The target is a nucleotidyltransferase: MREPQKKVKDILLAIEAIERYQHLSREDYEDNELVQVWFLRHLQIIGEATRTLPQDIRDLAPEVPWSKIIGMRTILVHLYFEIDLDIVWEAVQVDIPNLKPQIVELLTQLGEVAIDE

We start from this minibinder: SERERRKRELIRALAIDIQAKFQGLMDREDLEELRETIKELRELVESEIYKEIVDEFLAEVEAALAAQ

Every structure and binding outcome here is a computed prediction, and none has been measured in the lab.

We make one substitution in the binder's first helix, I11M, and predicted binding declines. Ile11 rests against the target's Glu33 and Leu34. With methionine, the binder cannot be placed reliably, so there are no new contacts to compare. The starting design remains the current lead.

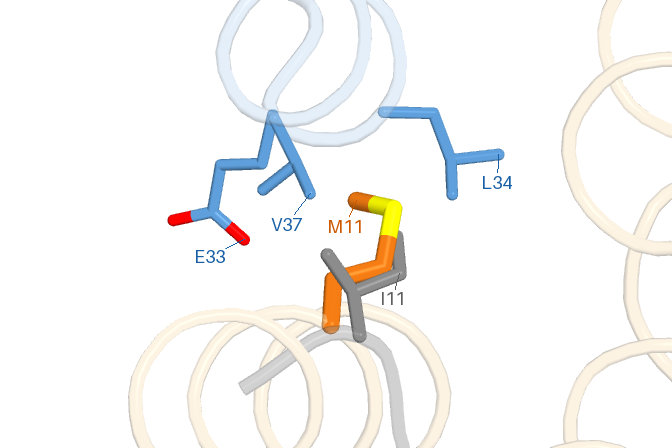
I11M is shown with the old side chain in gray, the new one in orange, and the target's Glu33, Leu34 and Val37 in blue. Here and below, any dashes link polar atoms that lie close in one sampled model; a bond that most other predictions lack is treated as absent in the text.

The binder bearing F22D is predicted to stick far better than the current lead. Phe22, also in the first helix, lies against the target's Gln44 and Glu48, whereas aspartate forms a salt bridge with the target's Arg41. A charge probably suits this polar patch better than a greasy ring, although contacts shift elsewhere too. We carry F22D forward.

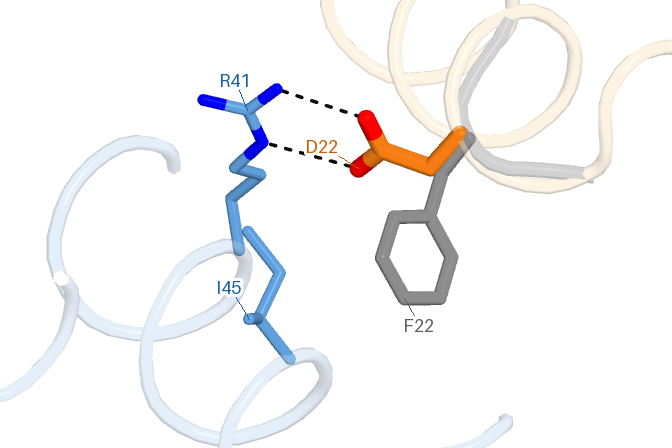
F22D, with the old binder laid onto the new pose, beside target Arg41 and Ile45.

The D17N mutant shows poorer predicted binding. Neither aspartate nor asparagine keeps a steady hold on the target from this first-helix position. The binder's Ile16 gains contact with the target's Tyr80, but that does not explain the decline.

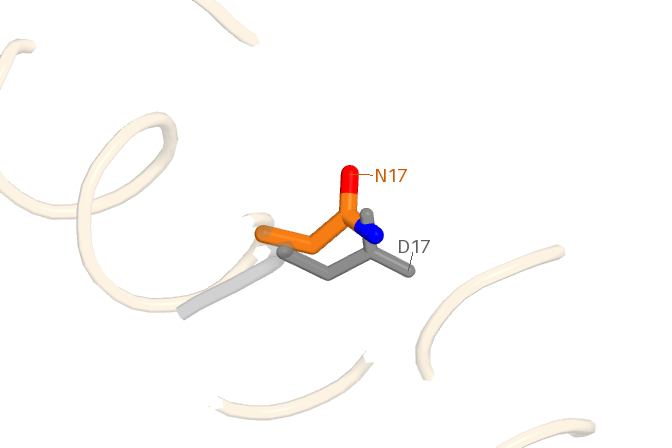
D17N, with no target residue near enough to draw.

In the third helix we substitute E60W, and the modelled result is a large decline. Glu60 makes a salt bridge with the target's Arg41, while tryptophan only leans against it. Several other contacts rearrange, but losing a polar partner for that arginine is a likely cost.

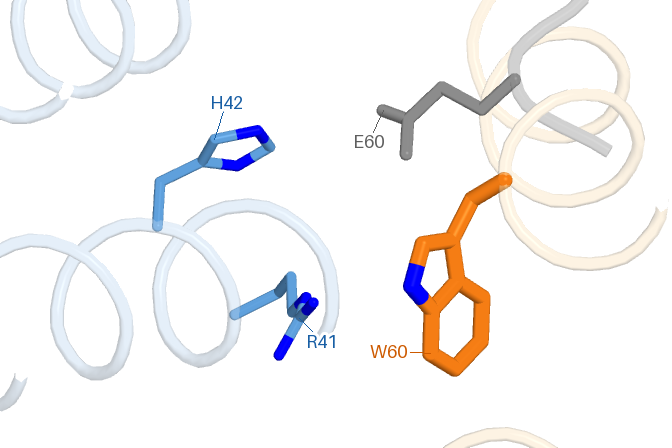
E60W beside target Arg41 and His42.

With F57Q, the binder is expected to hold far worse than the current lead. Phe57, in the third helix, nestles against the target's Leu34 and Trp38, and the glutamine mutant has no dependable bound structure. Presumably a polar amide cannot replace the ring on this hydrophobic surface.

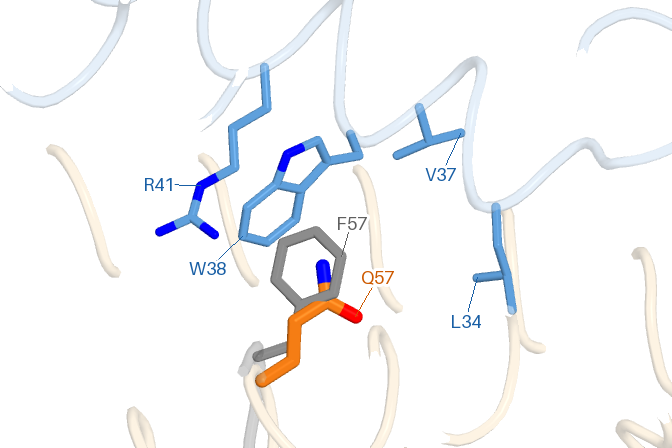
F57Q among target Leu34, Val37, Trp38 and Arg41.

The I16M mutant shows essentially unchanged predicted binding. In the current lead, Ile16 has no steady partner, while methionine reaches from the first helix to the target's Tyr80. An added contact need not be a gain, and we keep isoleucine.

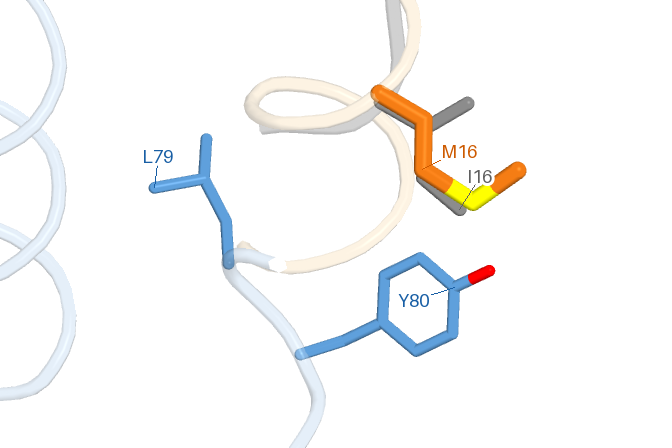
I16M near target Leu79 and Tyr80.

Two residues along, the substitution I18T brings a steep fall in computed binding. Both side chains touch the target's Arg41, so the contacts alone give no explanation. Perhaps the larger, nonpolar isoleucine covers the arginine's hydrocarbon stem better.

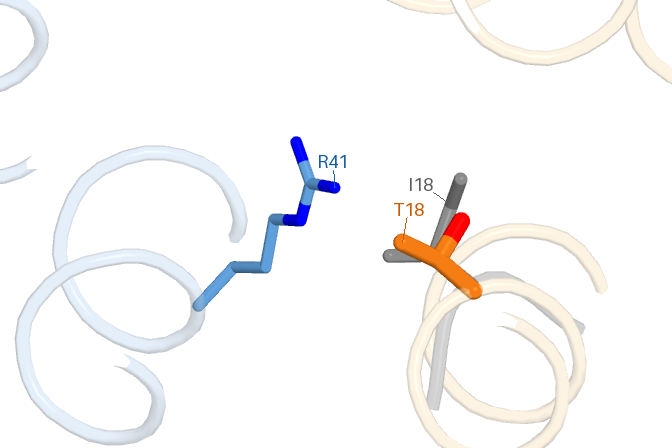
I18T beside target Arg41.

The binder carrying E60Q is predicted to stick about as well as the current lead. The salt bridge to the target's Arg41 becomes a hydrogen bond. Taken with the tryptophan mutant, this suggests that a polar partner matters more here than a full charge. Glu60 stays.

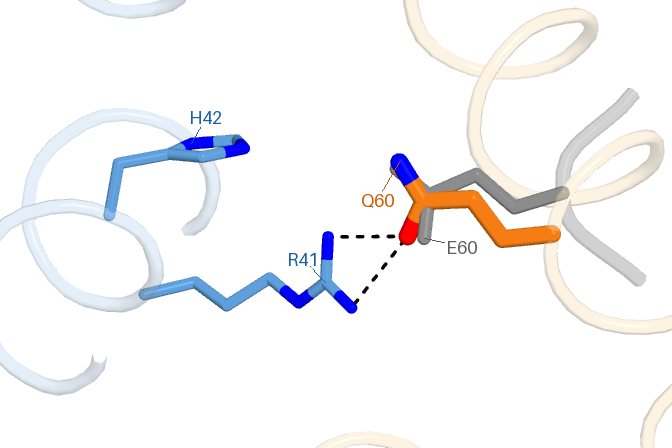
E60Q with target Arg41 and His42.

The E56Y mutant shows better predicted binding. Glu56, in the third helix, touches the target's Trp38, forms a salt bridge with its Arg20 and hydrogen bonds to its Tyr21. Tyrosine keeps only the Trp38 contact, while the binder's Tyr50 gains hydrogen bonds to the target backbone at Glu33 and Leu34. Ring against ring may be worth more than the lost polar links. E56Y joins the current lead.

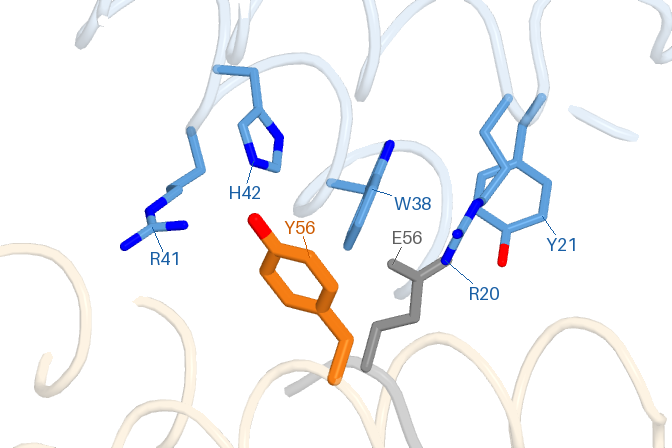
E56Y among target Arg20, Tyr21, Trp38, Arg41 and His42.

We lengthen a side chain with D22E, and predicted binding drops sharply. Glutamate retains aspartate's salt bridge to the target's Arg41 and also presses against that residue, so no lost contact accounts for this. The extra methylene may make the geometry of the pair less favorable.

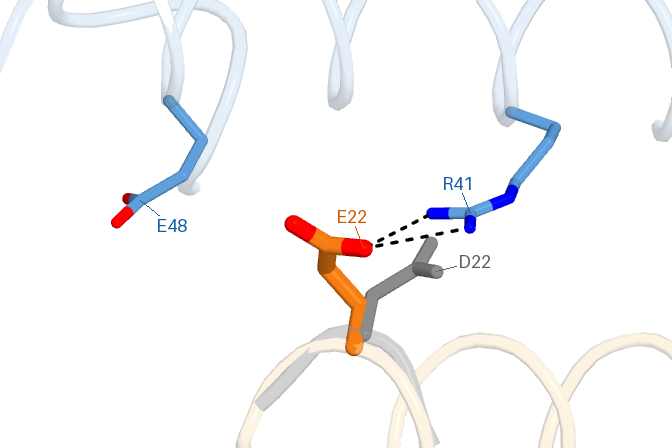
D22E, with the old binder laid onto the new pose, near target Arg41 and Glu48.

The binder bearing I11K is modelled as binding far worse than the current lead. Lysine keeps isoleucine's contact with the target's Leu34 but loses Glu33, despite their opposite charges. The binder's Arg12, Ala15 and Ile18 lose contacts as well. Since methionine also does poorly, this site seems to prefer a compact, branched hydrophobic residue.

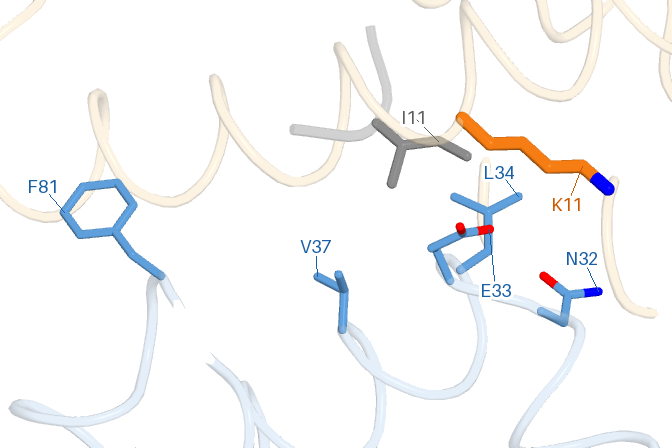
I11K among target Asn32, Glu33, Leu34, Val37 and Phe81.

The A15M mutant shows weaker computed binding. Ala15, in the first helix, sits on the target's Val37, and methionine extends to its Leu40 and Phe81 as well. Meanwhile the third helix trades contacts, with the binder's Phe57 losing the target's Trp38. The added bulk may disturb how the two helices settle.

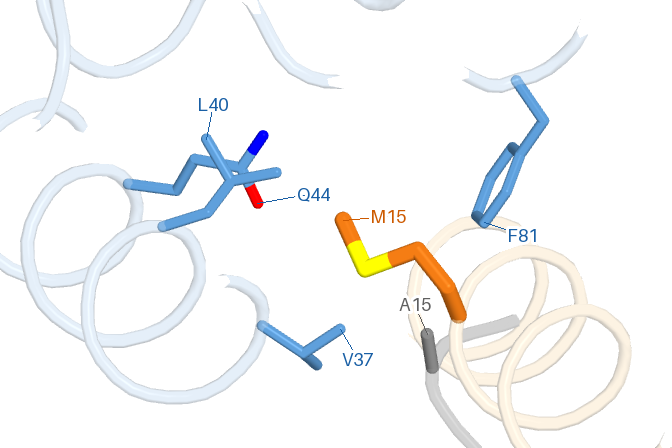
A15M with target Val37, Leu40, Gln44 and Phe81.

We reverse a charge in the first helix with K21E, and the predicted outcome is a decline. Lys21 lies close to the target's similarly charged Arg41, and glutamate turns that into a salt bridge. This looks favorable locally, but the binder's Ile49 loses the target's Leu24, and Phe57 again loses Trp38. Those losses may outweigh the new pairing.

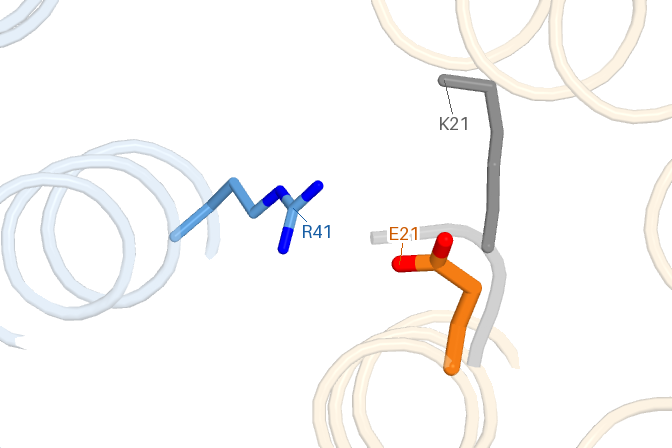
K21E beside target Arg41.

With Y56R, the binder is expected to stick less well than the current lead. Arginine still touches the target's Trp38 and adds a hydrogen bond to its Tyr21, but it also comes up against the target's positive Arg20. Repulsion and the missing aromatic ring could both contribute.

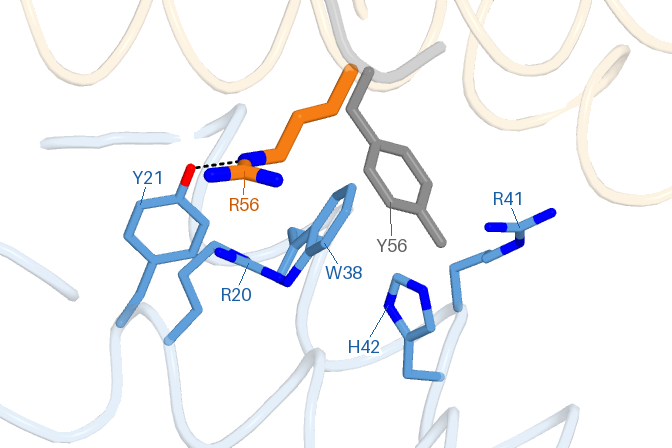
Y56R among target Arg20, Tyr21, Trp38, Arg41 and His42.

The Y50N mutant shows improved predicted binding. At this third-helix position, asparagine keeps the hydrogen bond to the target's loop residue Asn32 and the contact with its Leu34, but gives up tyrosine's bonds to the target backbone. The binder's Ile11, Arg12 and Ala15 now reach the target's Tyr80, although Arg12 loses its salt bridge to Glu33. A smaller residue here may let the first helix seat better. We carry Y50N forward.

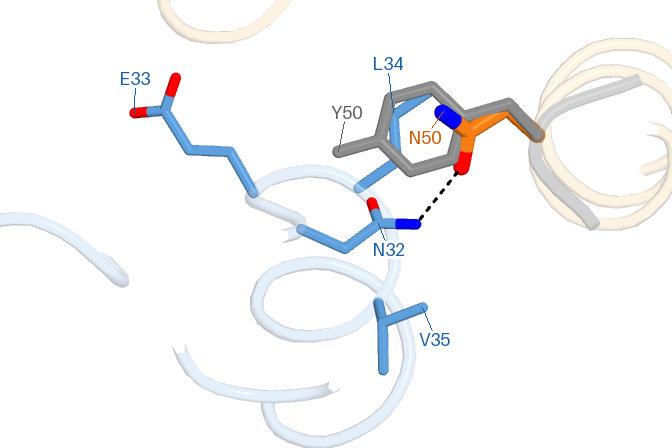
Y50N near target Asn32, Glu33, Leu34 and Val35.

We enlarge a ring with Y56W, and computed binding stays about the same. In the current lead, Tyr56 lies against the target's Trp38 and His42, hydrogen bonding to the histidine. Tryptophan touches both and adds the target's Arg41, but lacks that bond. Either aromatic seems to serve, and we keep tyrosine.

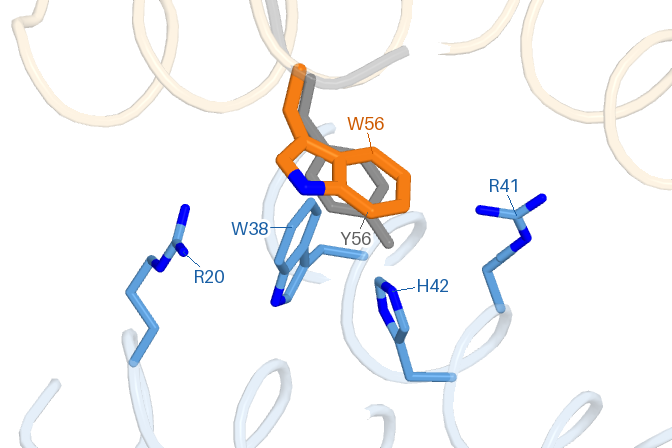
Y56W with target Arg20, Trp38, Arg41 and His42.

The binder bearing N50W is predicted to stick far worse than the current lead. Tryptophan still hydrogen bonds to the target's Asn32 and touches its Leu34, yet the binder's Ile11, Arg12 and Ala15 all let go of the target's Tyr80. This supports the idea that bulk at position 50 hinders the first helix.

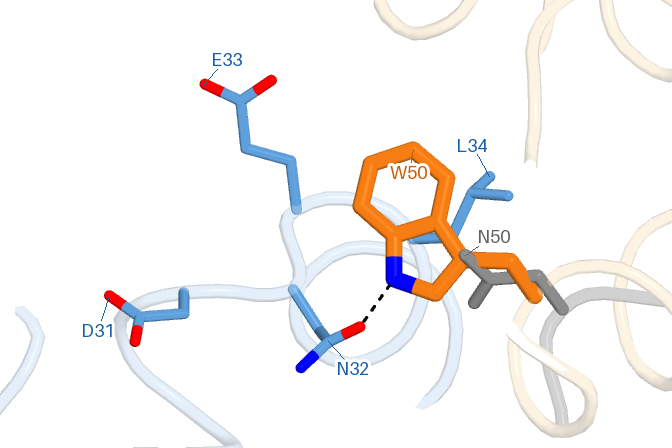
N50W beside target Asp31, Asn32, Glu33 and Leu34.

The L14W mutant shows much poorer predicted binding. Leu14, in the first helix, only grazes the target's Leu34, while tryptophan presses on both Leu34 and Val37. The binder's Arg12 regains its salt bridge to the target's Glu33 but loses Phe81, and the binder's Ile11 loses Tyr80. The large ring may wedge the helix out of place.

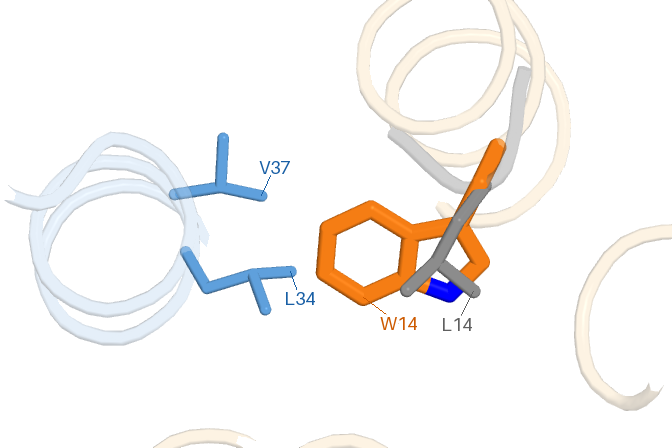
L14W next to target Leu34 and Val37.

The best design overall carries F22D+E56Y+Y50N and is predicted to bind far better than the start, with a confidently modelled interface. Here is its sequence: SERERRKRELIRALAIDIQAKDQGLMDREDLEELRETIKELRELVESEINKEIVDYFLAEVEAALAAQ

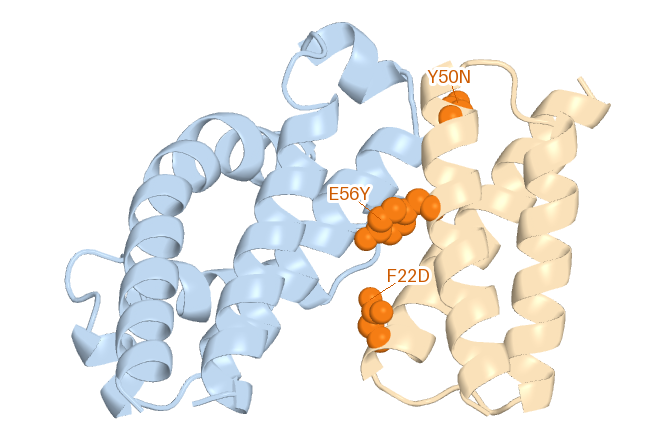
The whole final complex, with the target in pale blue, the binder in pale orange, and side chains that differ from the start as orange spheres.

So what does this target want from a binder? The predictions favor a hydrophobic face built from the first and third helices. Branched Ile11 and small Ala15 cover the target's Leu34, Val37 and Tyr80, while Phe57 and an aromatic residue at position 56 meet its Trp38. The binder's Ile49 and Ile53 extend that face to the target's Tyr21, though no mutant tests them. At position 50, a small polar side chain is favored opposite the target's Asn32. Around the target's Arg41, the preference is for a short acid at 22, isoleucine at 18, and glutamate or glutamine at 60.

The predictions argue against added bulk at binder positions 14, 15, 50 and 60, long flexible side chains at 11, glutamate at 21 or 22, and arginine at 56. They also disfavor the polar replacements at 18 and 57 and, for no evident reason, asparagine at 17. A new contact, even a salt bridge, is best judged by what happens across the rest of the interface.